Binder substitutions against the diiron oxygenase of Gandjariella thermophila

Target sequence: MPNDKRLPEGIRETVADHADDETKHHAYFSTLLRYLWPAMTRQEQELAGPYIPRLIFAFLEPDYPSIALGLTAAGLNPEEVEQVMTETYTHEIVVEDVRRGAAPTLQYFVEAGALEHNATHEAFQEAGLIP

Starting minibinder: FEALLKAFREALRRLKRLARREGNFGFVGFANFQIALLDLFEYVGRHNPDFPDRQRPLFEDIFRRFASGLREFRRSQ

Predicted complex (target, then binder):
């Protein structure tokens, strides 16, 4: 088994140097997936493929608990917080924002043939990442 | 390998809490992604037991760099 401890420079620099550069975080996210996916066997890719939308949303979806706490600190009561969150982060708005932010990653998986596996294709459709 | 994954999760959860306190939501997303990736690795490893060993060097390197970054983040306060 190859044991390669030399990761691409972009990955190492992003992890080691700065945690708050949003552009570097997007590049790291995309680069790590581009590094990991080809290192998996086809069977492993078929197991992992349906899970990829969860990874994308974990990275890109808003951190709702932090936003709700901020609204409470600004003086909103629980009903007002829920109303603002519901009106601002509708399912359709959130999915559209995630899809837009993940466009390079989505293109990679299309080009890599990941969506040719039915379960993966269905998972991406269910998540709203593809039509 | 299980002990390493547990240490990863604990380090990532701590880092996420610190990032939330500082308002660094980009890094919260980064930490959430890493936690979900660990869940994926456990899922795949349950079906293909040699997968975790093949990917262990990647996760050990990432964990080491997160530990260094956490110390640097704490030091900058």

Every structure and binding outcome here is a computational prediction, not a measurement.

1. Within the binder, A36->T leaves predicted affinity about the same. In helix 2, A36 touches target L55 and makes a backbone hydrogen bond to target Y51. Threonine keeps L55 and reaches target R54, but the pose shifts and that bond disappears, along with some packing elsewhere. The starting design remains the reference.

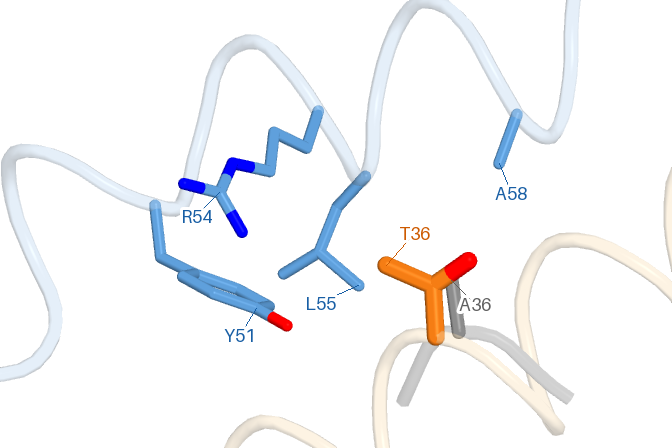
A36->T beside target Y51, R54, L55 and A58, with the old side chain gray, the new one orange and target residues blue. These views use one predicted model apiece and draw its polar contacts as dashes; the text follows the consensus of the predictions, so the two can differ.

2. Bottom line on N24->D, N32->F and D39->M: much poorer predicted binding, with no reliable pose. Binder N24 and D39 only graze the target, while N32 rests against target A58. Phenylalanine may be too bulky there, or D24 may be repelled by target D20, but this mutant cannot separate the causes.

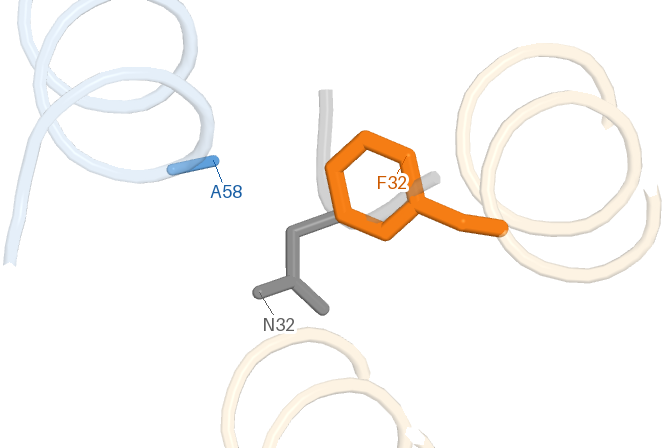
N32->F near target A58, overlaid on the earlier pose.

3. I'd call G26->S, I35->E and H47->A neutral for predicted binding. All are in helix 2. Serine adds a hydrogen bond to target E22, position 35 stays out of steady contact, and alanine still touches target L47. The shifted pose also pairs binder D39 with target R54, yet the extra contacts bring no net gain, so the reference stands.

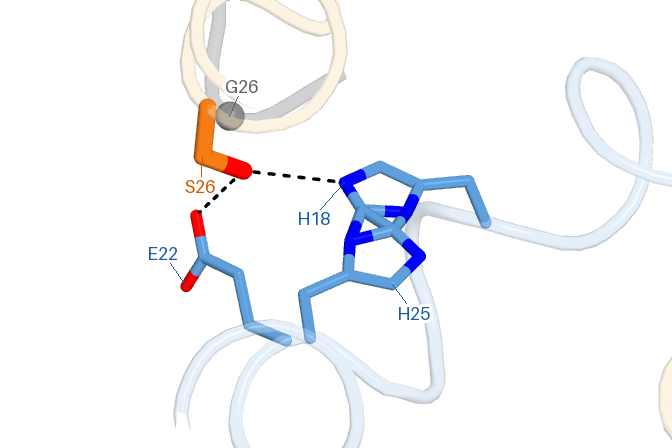
G26->S with target H18, E22 and H25.

4. The F25->N, G29->S mutant probably binds the target better, and becomes the reference. Early in helix 2, position 25 gives up its contact with target S66, while position 29 still only brushes target F59. These contacts don't explain the gain. The pose shifts, so the helix may seat better, but neither substitution can be credited alone.

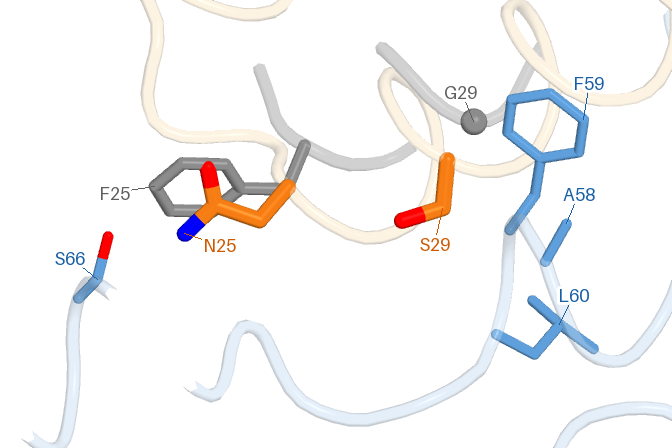
G29->S and F25->N with target A58, F59, L60 and S66.

5. The modelled interaction of the F30->S, F33->V, F59->Y mutant is far weaker than the reference's, and no dependable pose emerges. Binder F30 and F59 have no steady target contact at this stage, whereas binder F33 lies against target L55 and F59. Shrinking that ring to valine is my main suspect, since it would leave a hydrophobic patch underfilled.

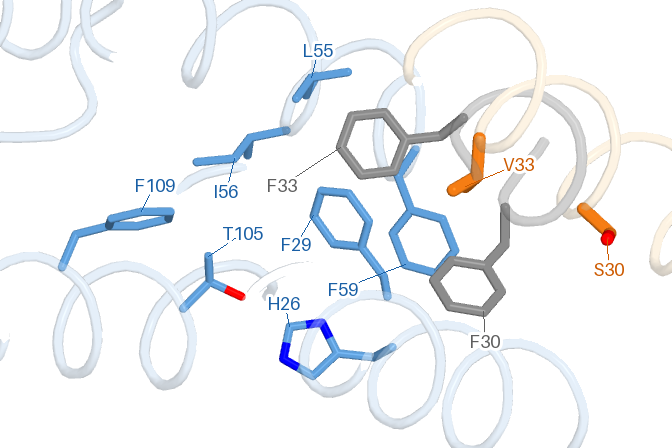
F33->V and F30->S near target F29, L55, I56 and F59.

6. Within the binder, G69->E increases predicted affinity and is carried forward. This helix 3 glycine has no steady contact, while glutamate forms a salt bridge with target K24. The pose adjusts, bringing binder F33 and Q34 onto target Y28 and letting binder N48 hydrogen-bond to target Q43. The charge pairing likely helps, and glutamate also suits a helix better than glycine.

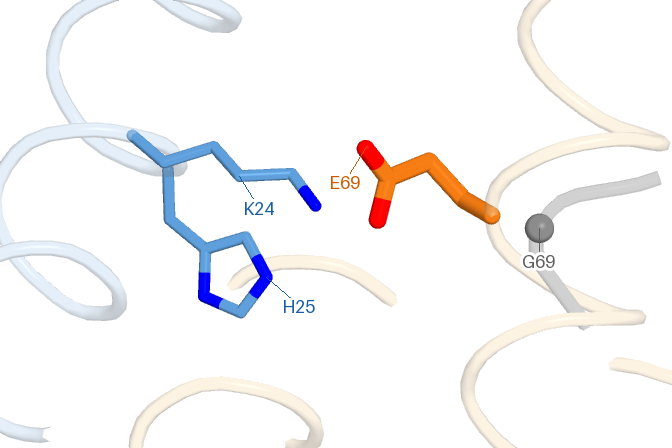
G69->E with target K24 and H25, the old binder overlaid on the new pose.

7. Bottom line on R20->K: much poorer predicted binding. From helix 1, arginine forms a salt bridge with target D63 and leans on target P65. Lysine only skims target D63 and S66, and binder F33 loses target Y28. Positive charge alone is evidently not enough; arginine's reach and broad hydrogen-bonding tip probably matter. The reference keeps R20.

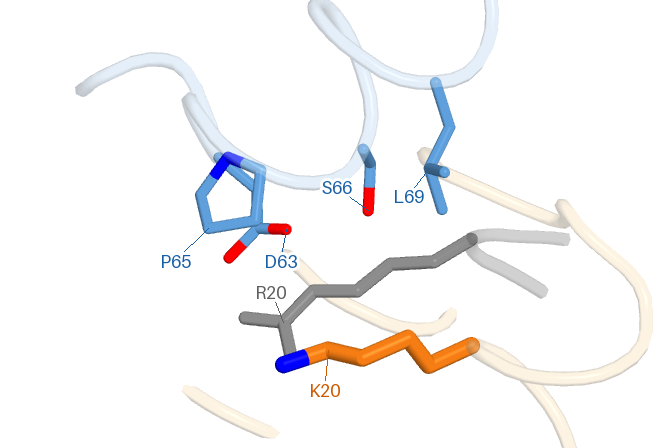
R20->K with target D63, P65, S66 and L69.

8. I'd call R20->W, D39->Y and F41->W a heavy loser for predicted binding, with no credible pose. Tryptophan cannot replace the salt bridge to target D63, which may be reason enough given mutant 7. Larger rings could also crowd target Y51, near binder position 39, and target L36, which binder F41 already touches.

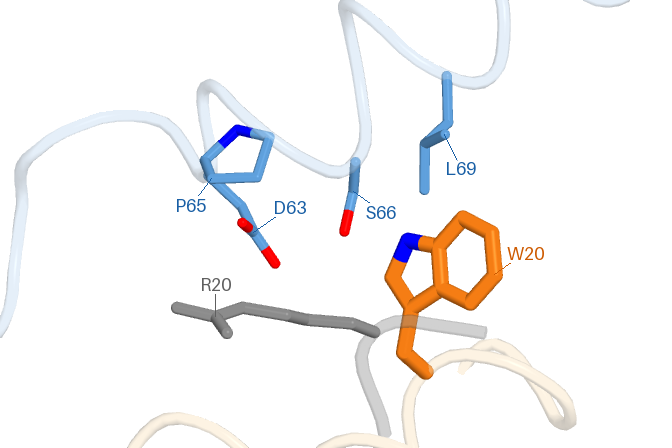
R20->W near target D63, P65, S66 and L69.

9. The F30->Y, A36->S, E72->Y mutant probably binds far worse. Binder Y30 keeps target Y28 and adds H25, but S36 loses the backbone hydrogen bond to target Y51. In helix 3, Y72 trades a salt bridge with target K24 for a hydrogen bond to target D17. Mutant 1 tolerates losing the Y51 bond, so I suspect the lost salt bridge more, though nothing isolates it.

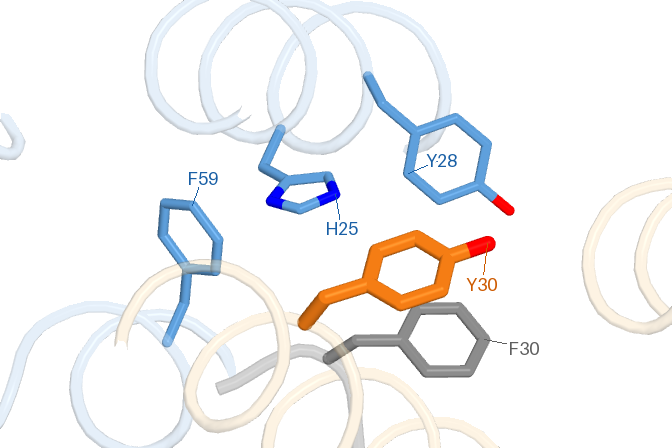
F30->Y with target H25, Y28 and F59.

10. The modelled interaction of the K6->R, G23->A, R65->I mutant gains strength, making it the new reference. Position 6 stays away from the target, and loop residue A23 lightly touches target S66 and G70. In helix 3, isoleucine keeps target Y28 and adds contact with target R12, plausibly an easier neighbor for it than for another arginine. Binder N25 also gains a hydrogen bond to target S66, and binder F27 settles against target D21 and H25. The credit belongs to the set.

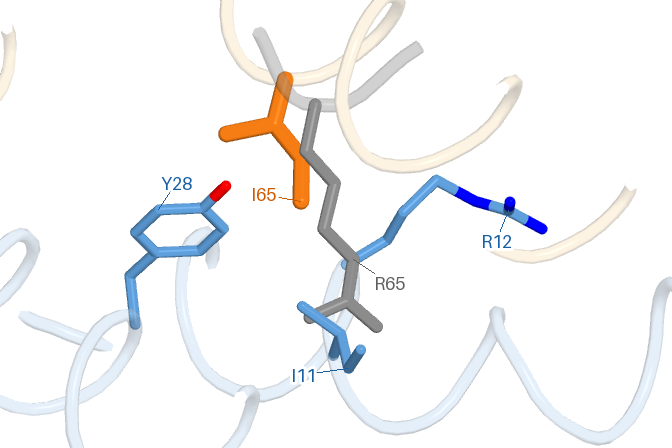
R65->I with target I11, R12 and Y28, the old binder overlaid on the new pose.

11. Within the binder, G26->D, V28->A and Q55->M together barely alter predicted affinity. Aspartate hydrogen-bonds to target H25, as glycine's backbone does, and adds contacts, but sits near the like-charged target D21. Binder A28 still touches target D63, and M55 replaces a hydrogen bond to the backbone of target A39 with packing. The reference is unchanged.

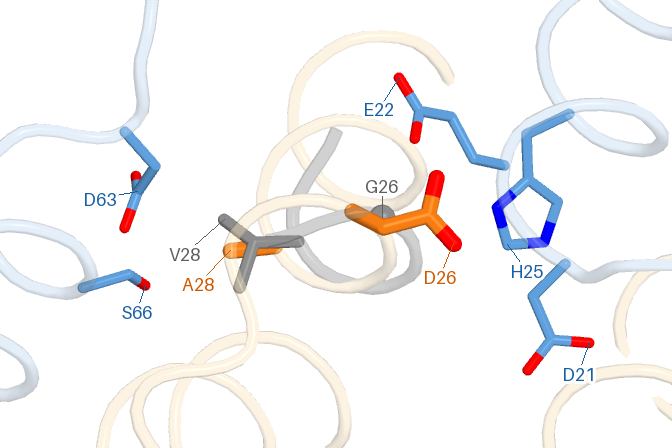
G26->D and V28->A with target D21, E22, H25, D63 and S66.

12. Bottom line on A23->S, L40->I and Q55->R: far poorer predicted binding and no trustworthy pose. Binder A23 is peripheral, and mutant 11 does without Q55's hydrogen bond to target A39. That points tentatively to binder L40, which fits against target A48 and Y51, where isoleucine's branching near the backbone may be awkward. Arginine's size and charge could also contribute.

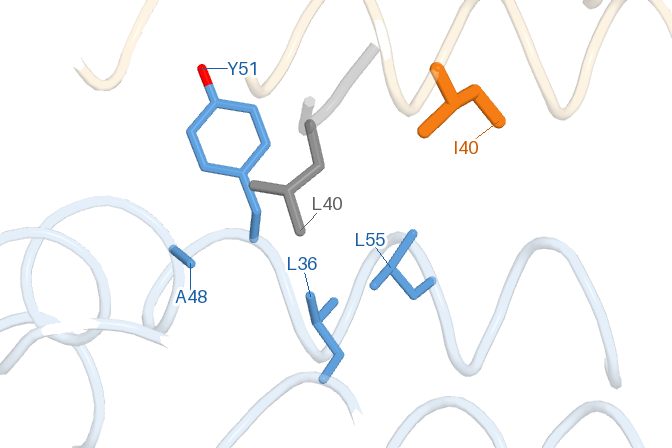
L40->I near target L36, A48, Y51 and L55, overlaid on the earlier pose.

13. I'd call G26->D alone neutral for predicted binding. Aspartate again touches target D21, E22 and H25 and hydrogen-bonds to H25. Repulsion from D21 may cancel the benefit. With mutant 11, this also suggests that V28->A and Q55->M together cost little. The reference keeps glycine.

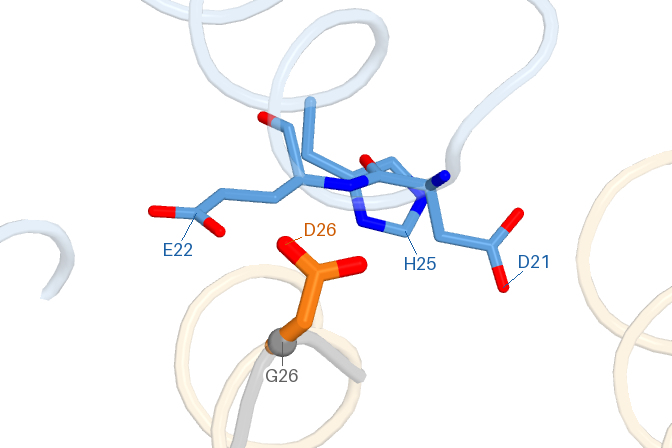
G26->D with target D21, E22 and H25.

14. The Y43->H, N48->Y, R64->F mutant probably binds about equally and is not kept. Histidine holds target L47 and adds Y51. Loop residue Y48 swaps hydrogen bonds to target Q43 and E44 for packing, while F64 replaces a like-charge encounter with packing against target R12. Binder N25 and F27 lose their contacts, so gains and losses may offset.

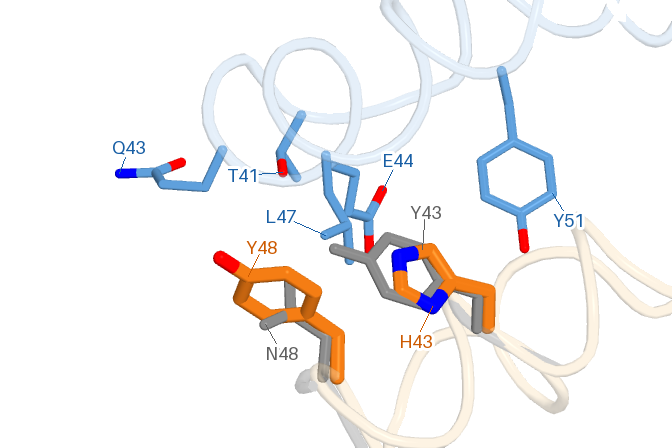
N48->Y and Y43->H with target Q43, E44, L47 and Y51.

15. The modelled interaction of the Y43->I mutant loses strength against the reference. This helix 2 side chain leaves target L47 and touches target Y51 instead. Binder N25 and F27 lose their contacts too, but that also happens in mutant 14 without net harm. I infer that a ring reaching L47, whether tyrosine or histidine, suits this site better.

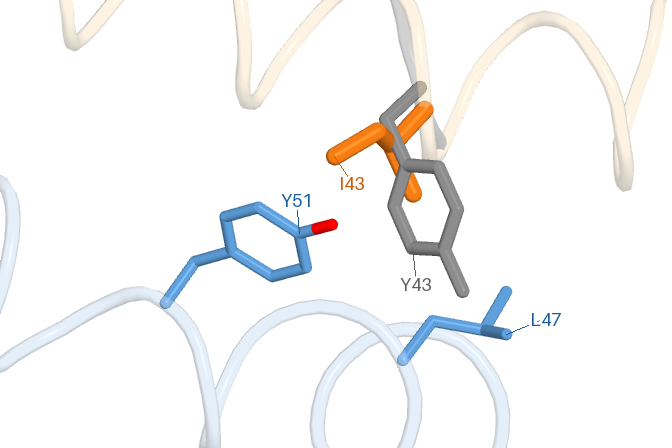
Y43->I with target L47 and Y51.

16. Within the binder, F27->N sharply decreases predicted affinity, leaving no convincing pose. The phenylalanine lies against target D21 and H25, and small, polar asparagine cannot offer the same surface. Since mutants 14 and 15 lose those contacts with milder results, the ring may also support the start of helix 2.

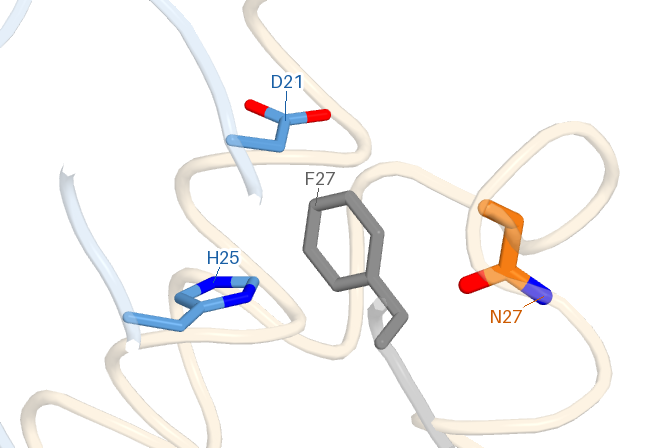
F27->N near target D21 and H25, overlaid on the earlier pose.

17. Bottom line on R20->N, Y43->T and F51->Y: much poorer predicted binding, with no settled pose. Asparagine gives up the salt bridge to target D63, and threonine removes the ring beside target L47. Both positions have already proved sensitive, so little can be concluded about adding a hydroxyl to binder F51, which meets target M40 and E44.

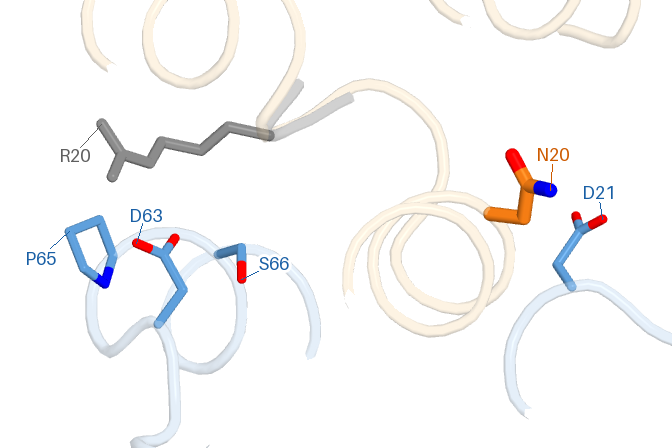
R20->N near target D21, D63, P65 and S66, overlaid on the earlier pose.

18. I'd call G26->H, V44->N and D61->Y a big loser for predicted binding, again without a reliable pose. Histidine adds bulk beside target H25, and asparagine puts a polar group where valine nestles against target M40 and E44. Tyrosine removes binder D61's salt bridge with target R12. Any of these could be responsible.

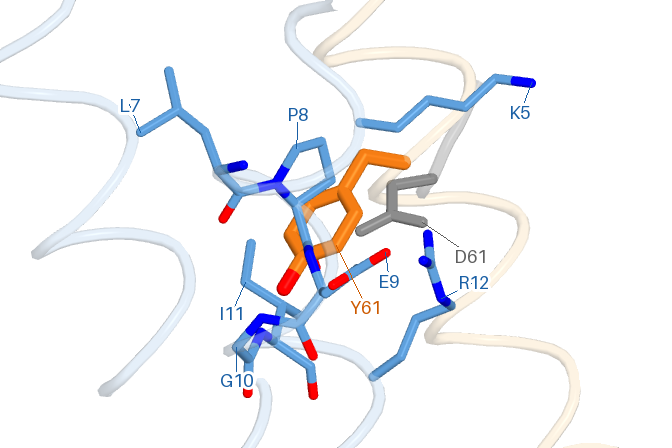
D61->Y near target L7, P8, I11 and R12, overlaid on the earlier pose.

19. The L40->F mutant probably binds far worse, and yields no dependable pose. Leucine fits against target A48 and Y51, where a rigid, larger ring is likely too much. Together with mutant 12, this suggests that shape matters here as well as hydrophobicity.

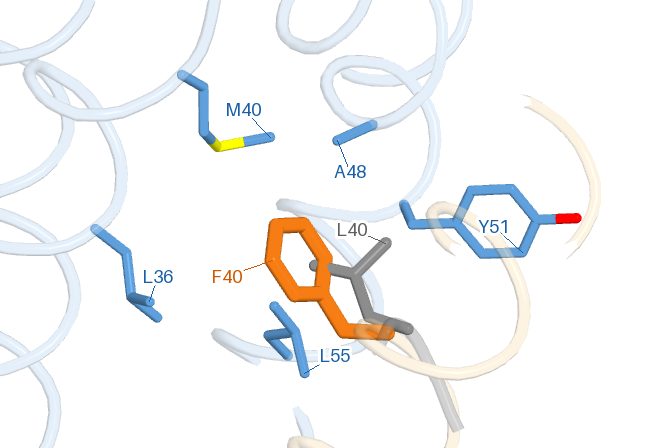
L40->F near target L36, M40, A48, Y51 and L55.

The best design overall is mutant 10, which carries K6->R, G23->A, F25->N, G29->S, R65->I and G69->E. It is predicted to bind far better than the starting design, with a confidently modelled interface.

Final sequence: FEALLRAFREALRRLKRLARREANNGFVSFANFQIALLDLFEYVGRHNPDFPDRQRPLFEDIFRIFASELREFRRSQ

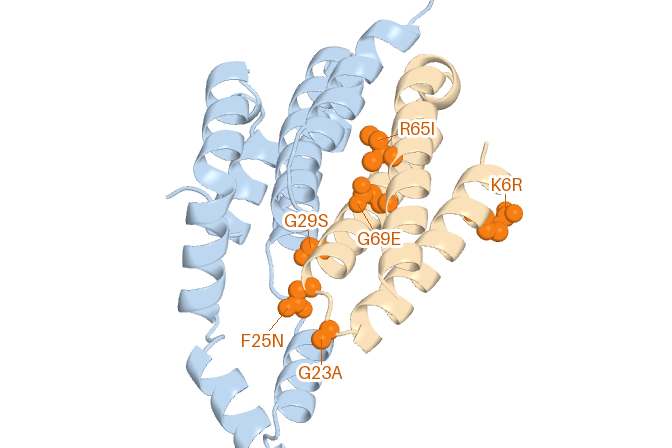
The final complex, with the target pale blue, the binder pale orange and side chains that differ from the start as orange spheres.

The predictions favor a hydrophobic face on binder helix 2. F33 and L37 cover the patch around target L32 and L55, with F33 also reaching target Y28 and F59. Single substitutions support phenylalanine at binder position 27, leucine at 40 and a ring at 43, beside target L47.

Around that face, the predictions favor matched charges: arginine at binder position 20 for target D63, and glutamate at 69 for target K24. Binder E72, which also pairs with target K24, and D61, which pairs with target R12, look worth keeping, though both are changed only in combinations. Binder N25, S29 and I65 likewise belong to favored sets.

Avoid replacing R20, even with lysine, enlarging L40, or swapping the rings at 27 and 43 for smaller non-aromatic side chains. Extra contacts from serine or aspartate at binder position 26 bring no predicted gain.